# Design review: a nanobody against an ATP-binding cassette domain-containing protein

The starting design is a 115-residue nanobody, modelled against a largely helical, acidic patch of an ATP-binding cassette domain-containing protein from Alphaproteobacteria. All structures and binding effects here are inferred by computation, not observed.

Target: GLFPHMRVADNIAVTLRLLGWKANEIETQVAEMLDMVDLPQDYANRFPHMLSGGQRQRVGVARAIAARPRIVLMDEPLGALDPVTRDSLGSSYRELHDRFGITTLMVTHDIQEAVLMADRIVVMKNGHVLADDTPHTLMMGSDDPDVAALMEVPRRQAERIAALAARNGPASA

Starting design: QVQLVESGGALVQPGGSLRLSCAASGFPISDVLKRWYRQAPGKEREWVAGMSSRSGKTSYEDSVKGRFTISRDDARNTVYLQMNSLKPEDTAVYYCNVYLKGEYWGQGTQVTVSS

In silico complex, binder last:
């Protein structure tokens, strides 16, 4: 979460100050981060409690990428969030990740999150890599029964949702 | 291919004016953070001015504030640095810099302020 006692600009600037950037250079970088996450420039002086949940998320992303990391490491980054907020923040991060050309390594126990967000998934058990492939390939099948079982969950849930929607809809063309 | 080419550096008297250009190719300058740096002989490269991508918000190093102006021309895909009231301490090689999917630098243009 954001530091509630610090303005938006100060939250975004934390790492830049630690790296010793000059104040005016930090100002330009903060302005760029607000542009990247589609927040108005006058939000720089607001405190986190003055923001909506979605706006606070955008500031959090801006803070994470402000120092222009080439690689970002995330350990269960969305695990404490409700499902709606998790989906929104995940999608927002993915957009900026692609825009900035960042390489992200994310650890998660949520297979659906991994399938929807990742370019590649590495499945691990007892310190061993069981699979390393695209979400598409893994969902199509695996020779490893643990991997196959794990990937079946999101596939079967998607099929169940589709079946429910078709049940009450017009006849298929 | 991303390229930045600075031009406009010259020998100029104290109090004079000069306009530097940074012609960009391979990407639209409106989409990127744009910055000018300078490096005086025997010193480290220092930030001079910057302009954010979308809103175009500018900021300047304290010693040049009020004298230098960063601007852009999207049609020419060029970033400018208008330098007024030049002082001998402004003597440096000036570099333009952008951040896209990494940092890119021009080769620099020499500005010399001397009587």
């Amino acid at each position: 979460g954001l530091f509630p006692h610090m303005r938006v600009a100060d939250n975004i600037a934390v790492t830049l100050r630690l790296l010793g950037w000059k104040a005016n250079e930090i100002e330009t970088q903060v302005a760029e981060m607000l542009d990247m996450v589609d927040l108005p420039q006058d939000y720089a002086n607001r405190f986190p409690h003055m923001l909506s949940g979605g706006q606070r998320q955008r500031v959090g992303v801006a803070r994470a990428i402000a120092a222009r990391p080439r690689i970002v490491l995330m350990d269960e980054p969305l695990g404490a969030l409700d499902p709606v907020t998790r989906d929104s923040l995940g999608s927002s991060y993915r957009e900026l990740h692609d825009r900035f050309g960042i390489t992200t390594l994310m650890v998660t126990h949520d297979i659906q999150e991994a399938v929807l967000m990742a370019d590649r998934i590495v499945v691990m058990k007892n310190g061993h890599v069981l699979a390393d492939d695209t979400p598409h390939t893994l969902m199509m099948g695996s020779d490893d029964p643990d991997v196959a079982a794990l990937m079946e969950v999101p596939r079967r849930q998607a099929e169940r949702i589709a079946a429910l929607a078709a049940r009450n809809g017009p006849a298929s063309a | 291919q991303v390229q930045l080419v600075e031009s406009g550096g010259a020998l100029v008297q104290p109090g004079g004016s000069l306009r530097l250009s940074c012609a960009a190719s391979g990407f639209p300058i409106s989409d990127v953070l744009k910055r000018w740096y300078r490096q005086a002989p025997g010193k480290e490269r220092e930030w001079v001015a910057g302009m954010s991508s979308r809103s175009g918000k500018t900021s300047y190093e304290d010693s040049v504030k009020g004298r230098f102006t960063i601007s852009r021309d999207d049609a020419r895909n060029t970033v400018y640095l208008q330098m007024n009231s030049l002082k001998p301490e402004d003597t440096a090689v000036y570099y333009c810099n952008v951040y896209l999917k990494g940092e890119y630098w021009g080769q620099g243009t020499q500005v010399t302020v001397s009587s």

Numbering runs sequentially along each chain, not by an antibody scheme. The binder's CDR2 lies along target A31, E32, D35, D38 and Q41. Its framework residues Y37, W47, Y60 and D62 gather around target N24 and E25, while its CDR3 reaches target R68. Each trial changes the incumbent, the best design so far.

## Trial 1: S53N+K57S

In CDR2, S53 hydrogen-bonds to target E32 through both backbone and side chain, and K57 rests against target A31. Think of the pair as a large downgrade to predicted binding. The variant has no reliable pose, so its contacts are unknown. Asparagine may fit poorly where the smaller serine meets the carboxylate.

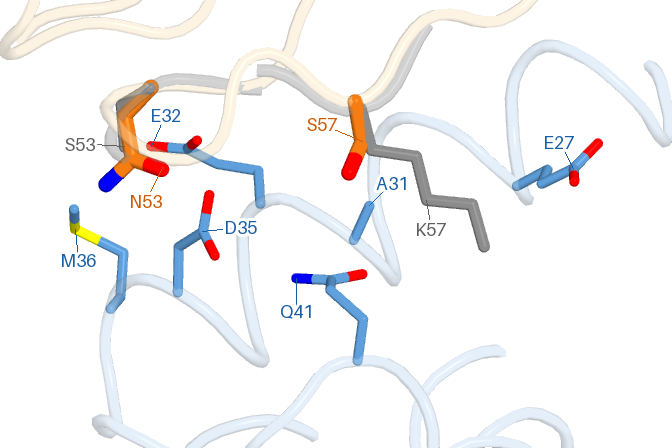
S53N+K57S laid onto the earlier design's pose near target A31, E32 and D35, with old side chains gray, new ones orange and target residues blue. Each close-up shows one of several predicted models, with close polar atoms joined by dashes; only those that persist from model to model count as bonds in the text.

## Trial 2: R54I+K57Q+Y99N

R54 in CDR2 contacts target D35 and forms a salt bridge with target D38. K57 touches target A31, and Y99 in CDR3 lies against target R68. These changes may render the binder less potent than the incumbent, the prediction suggests. No dependable pose emerges, but removing two positive charges beside an acidic surface is a plausible cost.

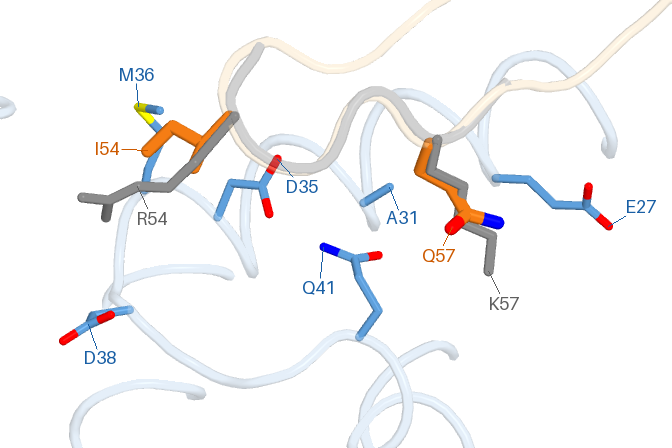
R54I+K57Q beside target A31, D35 and D38.

## Trial 3: L33N+S59V+Y99F

L33 in CDR1 leans on target E32, S59 in CDR2 hydrogen-bonds to the backbone of target N24, and Y99 meets target R68. Probably, going by the model, this set leaves the binder holding about as tightly, so the starting design stays. N33 still touches target E32, V59 trades the hydrogen bond for contact with target E27 and T28, and F99 adds target F100. Gains and losses may cancel.

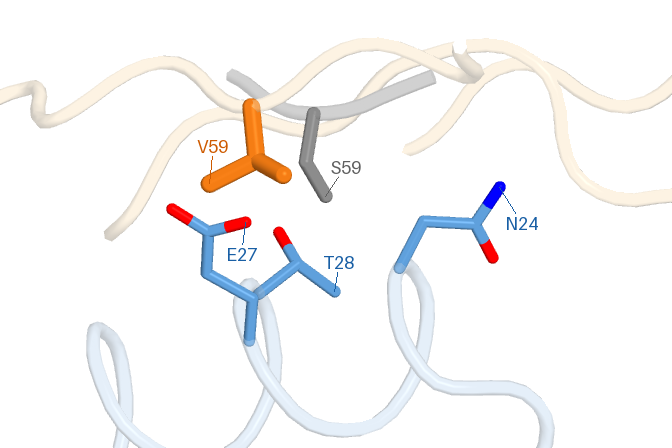
S59V among target N24, E27 and T28.

## Trial 4: R54K+Y99F+L100I

R54 engages target D35 and D38, Y99 sits against target R68, and its neighbour L100 only grazes target R99 and F100. Model output for this combination: improved binding, making it the incumbent.

K54 keeps the salt bridge and adds a hydrogen bond to the backbone of target D35. F99 contacts target R68 and F100, I100 stays marginal, and binder K101 gains a backbone-to-backbone hydrogen bond with target R99. Either loop could supply the benefit, since no change is isolated.

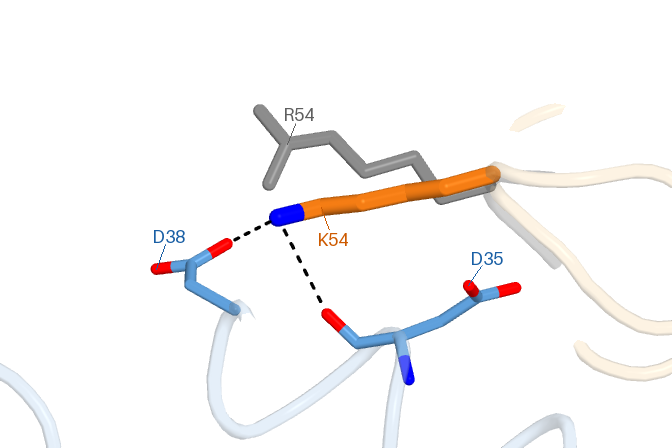
R54K with target D35 and D38.

## Trial 5: K57E+F99N

K57 touches target A31, while F99 lies against target R68 and F100. If these changes are made, binding is predicted to be poorer. E57 reaches target A31 and Q41, but N99 loses target F100, and binder R35 loses a salt bridge to target E25. The missing ring and the extra acid near an acidic helix could both contribute.

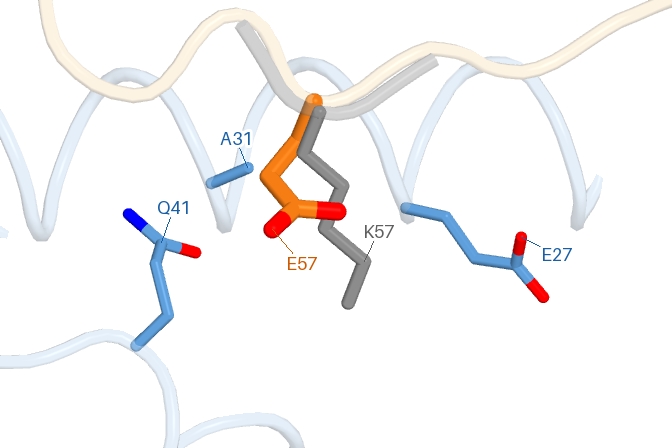
K57E near target E27, A31 and Q41.

## Trial 6: D31Y+S53A

The backbone of D31 in CDR1 hydrogen-bonds to target R99, and S53 bonds to target E32. Computed binding after these changes is worse than the incumbent's. Y31 only brushes target R99, A53 retains just the backbone bond, and binder S55 loses its bond to target Q41. The missing hydroxyl at position 53 is a likely contributor.

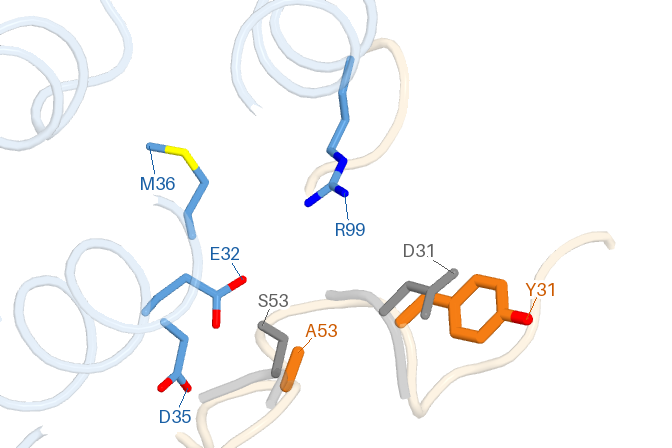
D31Y+S53A with target E32, D35 and R99.

## Trial 7: K34T+S52A

K34 in CDR1 has no steady contact with the target. S52 in CDR2 sits against target A31 and E32 and hydrogen-bonds to target D35. Think of this pair as a predicted upgrade, and the new incumbent.

T34 also makes no steady contact, and A52 touches only target A31. Binder L33 gains contact with target T28, R35 switches from target E25 to Q29, and S55 loses its bond to target Q41. The contacts do not clearly explain the gain; the loops may simply settle better.

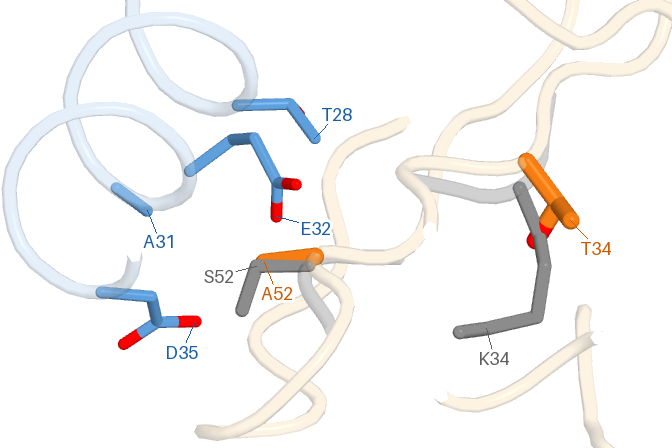
K34T+S52A with target T28, A31, E32 and D35.

## Trial 8: D31N+S53N

D31 offers its backbone to target R99, and S53 holds target E32. In the prediction, these changes render the binder far less potent than the incumbent, with no trustworthy pose. S53N is shared with the first trial, which casts suspicion on it, although neither trial tests it alone.

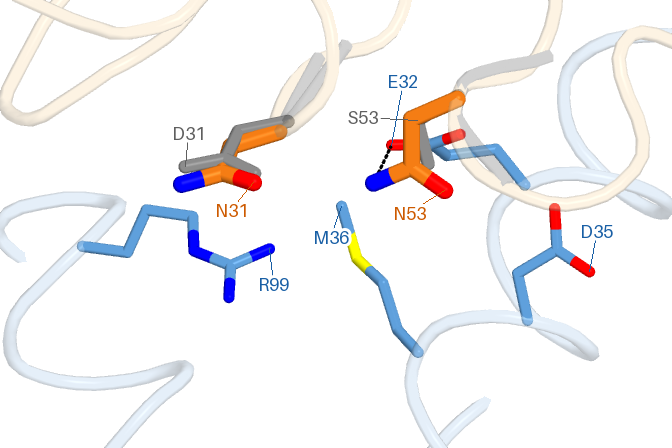
D31N+S53N beside target E32, D35 and R99.

## Trial 9: R35Q+M51Q+S55Y

R35 in CDR1 hydrogen-bonds to target Q29 and lies near the like charge of target R68. In CDR2, M51 skims target T28, and S55 bonds to target D35 and touches target Q41. Probably, as modelled, this set leaves the binder attached less tightly.

Q35 hardly reaches the target, Q51 has no steady contact, and Y55 loses the side-chain bond to target D35. Binder S59 also loses its bonds to target N24 and E27. The lost hydrogen bonds seem to outweigh any relief from repulsion.

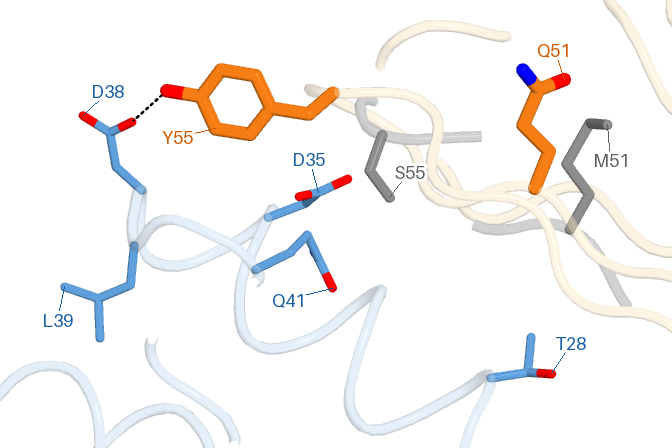
M51Q+S55Y with target T28, D35 and Q41.

## Trial 10: S53G+E103H

S53 bonds to target E32, and E103 in CDR3 forms a salt bridge with target R68. Model output for the pair: impaired binding. G53 keeps only the backbone bond, H103 makes no steady contact, and binder K101 loses its backbone bond with target R99. Each change removes a polar interaction, so either could be responsible.

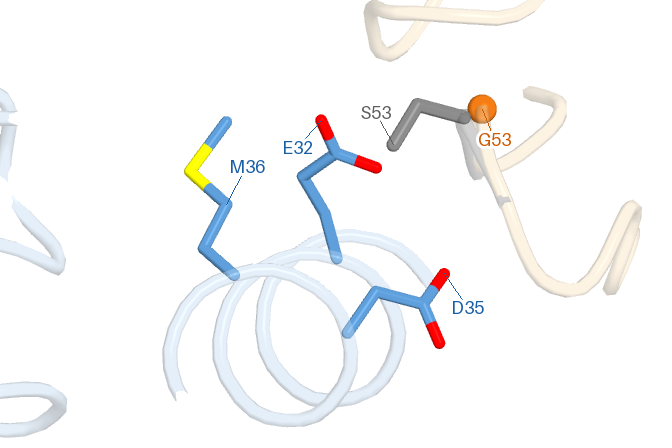
S53G near target E32, D35 and M36.

## Trial 11: L33Y+R35L

L33 nestles against target T28, Q29 and E32, with a backbone bond to the last, and R35 bonds to target Q29. If both are changed, binding is expected to be much poorer. Y33 bonds to target Q29 but loses the backbone bond, L35 makes only glancing contact, and binder Y37 loses its bond to target E25. Leucine probably cannot replace arginine's polar reach, and tyrosine's bulk may shift the interface.

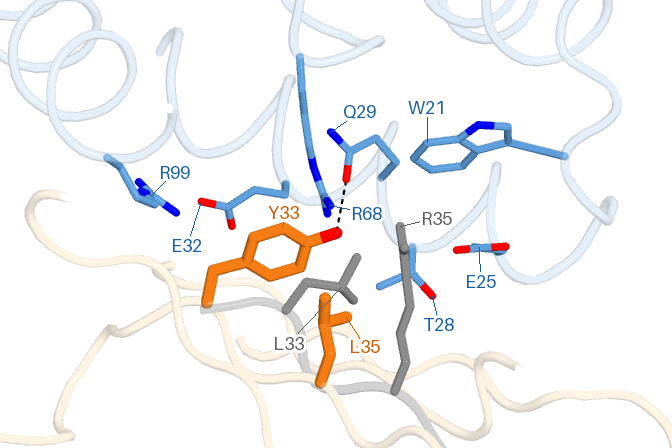
L33Y+R35L among target E25, T28, Q29, E32 and R68.

## Trial 12: D31L+S53R+S59H

D31 bonds to target R99, S53 to target E32, and S59 to target N24 and E27. Predicted binding after these changes is far worse than the incumbent's. The variant cannot be placed with confidence. Arginine complements the local charge, but larger side chains may not fit where the serines approach the helix.

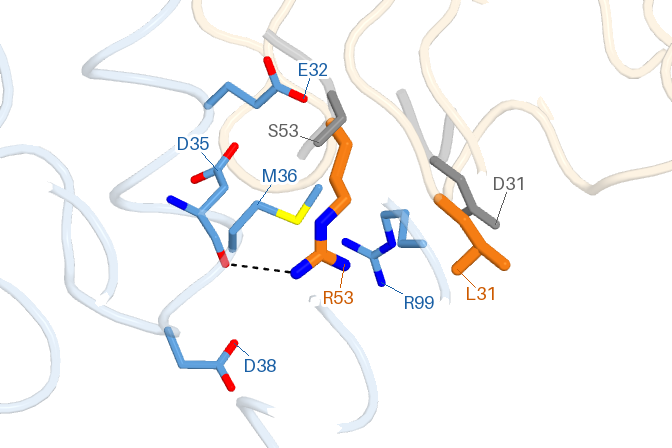
D31L+S53R with target E32, D35, D38 and R99.

## Trial 13: R35L+E103T

R35 bonds to target Q29, and E103 pairs with target R68. Think of these changes as a major downgrade to modelled binding. L35 only skims target T28 and R68, and T103 has no lasting contact. Both replacements are shorter and uncharged, and probably fail to reach their polar partners.

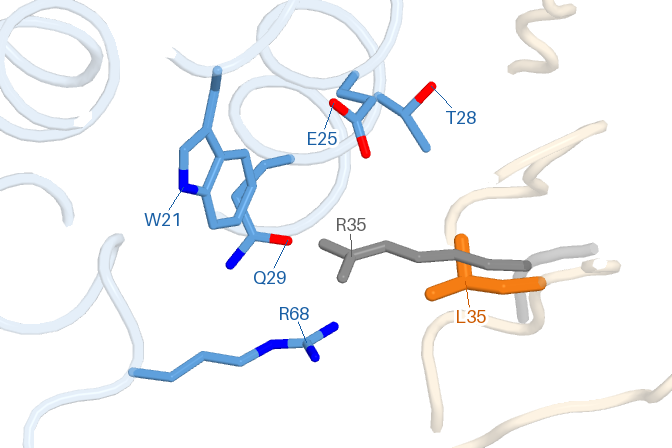
R35L near target E25, T28, Q29 and R68.

## Trial 14: L33T+S53A

L33 covers target T28, Q29 and E32, and S53 also engages target E32. This pair may render the binder much less potent, according to the model. T33 hydrogen-bonds to target E32 but gives up the other two residues, while A53 loses steady contact altogether. The new bond apparently cannot repay the loss of leucine's packing and serine's bonds.

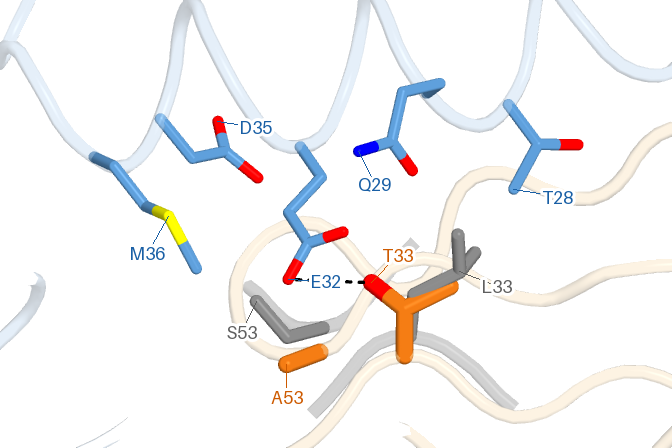
L33T+S53A beside target T28, Q29 and E32.

## Trial 15: G50L+S59N

G50 in CDR2 lightly touches target T28, and S59 bonds to target N24 and E27. The pair is predicted to leave the binder holding far less tightly. With no reliable pose, the cause is uncertain. Leucine may crowd a spot where glycine needs almost no room, or asparagine may disturb serine's bonding geometry.

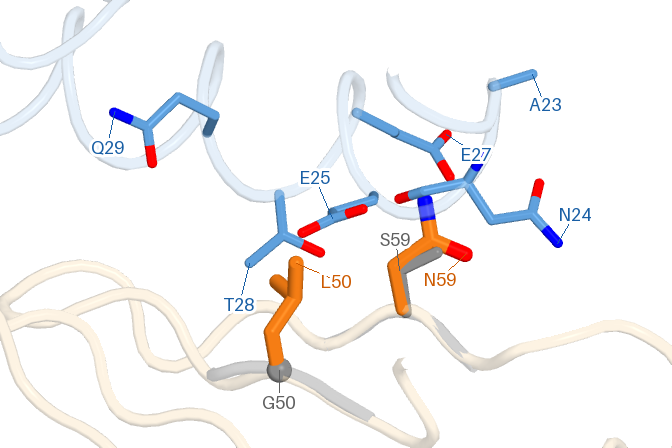
G50L+S59N laid onto the earlier design's pose near target N24, E27 and T28.

## Trial 16: K57V+K101R

K57 rests on target E27 and A31. K101 in CDR3 lies along target R99, F100 and G101, pairing backbones with the first. Model output for these changes: improved binding, and both are carried forward.

V57 contacts target A31 and Q41, and binder S55 regains its bond to target Q41. R101 keeps the backbone pairing and contact with target G101. Compact valine may seat CDR2 better, though its effect cannot be separated from arginine's.

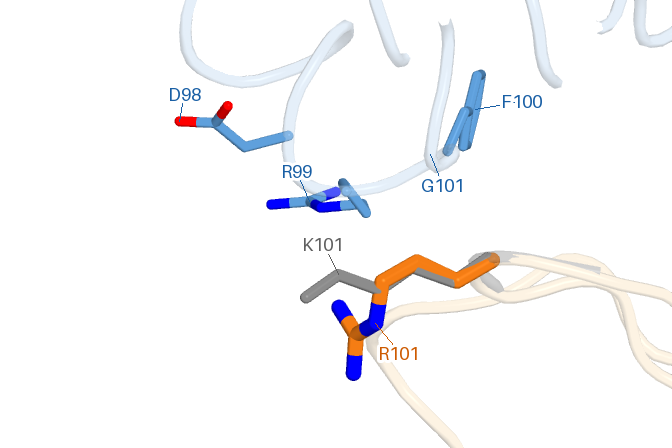
K101R alongside target D98, R99, F100 and G101.

## Trial 17: D31I+F99Y

In this incumbent, D31 only grazes target E32 and R99, while F99 meets target R68 and F100. If these changes are made, predicted binding is comparable, and the incumbent stays. I31 remains peripheral, Y99 keeps both partners, and binder R101 adds a bond to the backbone of target D98. Either aromatic ring seems adequate.

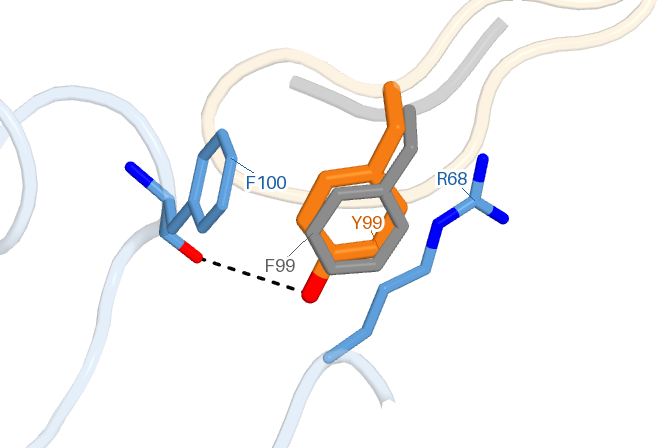
F99Y against target R68 and F100.

## Trial 18: S55T+N97F+E103K

S55 bonds to target D35 and Q41. In CDR3, N97 brushes target R68 and E103 forms a salt bridge with it. Computed binding after these changes is far worse than the incumbent's, and no convincing pose results. Lysine would plausibly repel target R68, and added bulk at the other positions may also interfere.

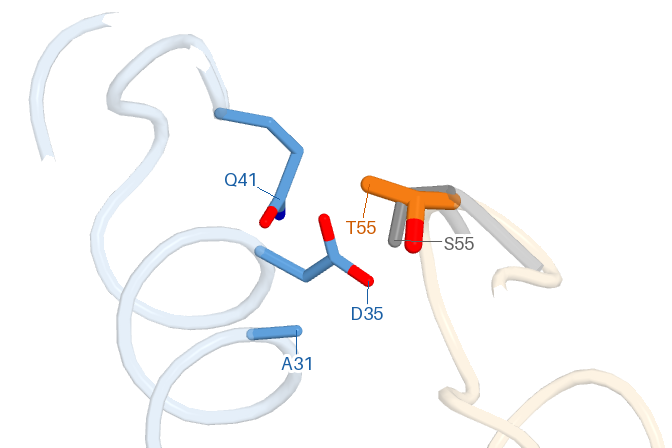
S55T laid onto the earlier design's pose near target A31, D35 and Q41.

## K34T+S52A+R54K+K57V+Y99F+L100I+K101R

The best design combines the changes from trials 4, 7 and 16. Its predicted binding is far better than the starting design's, and its interface is modelled with moderate confidence.

Final design: QVQLVESGGALVQPGGSLRLSCAASGFPISDVLTRWYRQAPGKEREWVAGMASKSGVTSYEDSVKGRFTISRDDARNTVYLQMNSLKPEDTAVYYCNVFIRGEYWGQGTQVTVSS

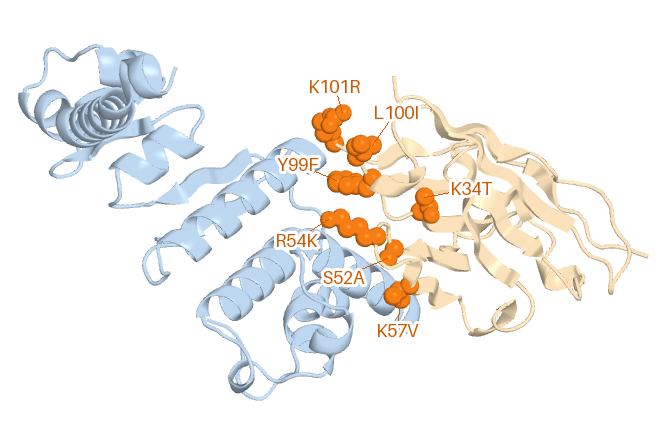
The whole final complex, with the target pale blue, the binder pale orange and side chains that differ from the start as orange spheres.

## What this target wants

The predictions favor a CDR2 that meets the acidic helix with mostly small side chains. Binder serines 53, 55 and 59 hydrogen-bond to target E32, D35 and E27 respectively. A52 and V57 supply compact nonpolar contact with target A31, and a positive residue at 54 pairs with target D38.

In CDR1, they favor L33 against target T28 and E32, and R35 reaching target E25 and Q29 despite the nearby like charge. In CDR3, they favor an aromatic residue at 99 against target R68 and F100, a backbone bond from 101 to target R99, and E103 opposite target R68. Binder position 31 looks tolerant in the final setting. The framework contacts with target K22, N24 and E25 come from residues that no trial changes.

Because every trial combines changes, these preferences are inferences. The predictions argue against replacing binder S53 with anything tried, larger or smaller, adding bulk at 50 or 55, removing the ring at 99, or giving up the charges at 35 and 103.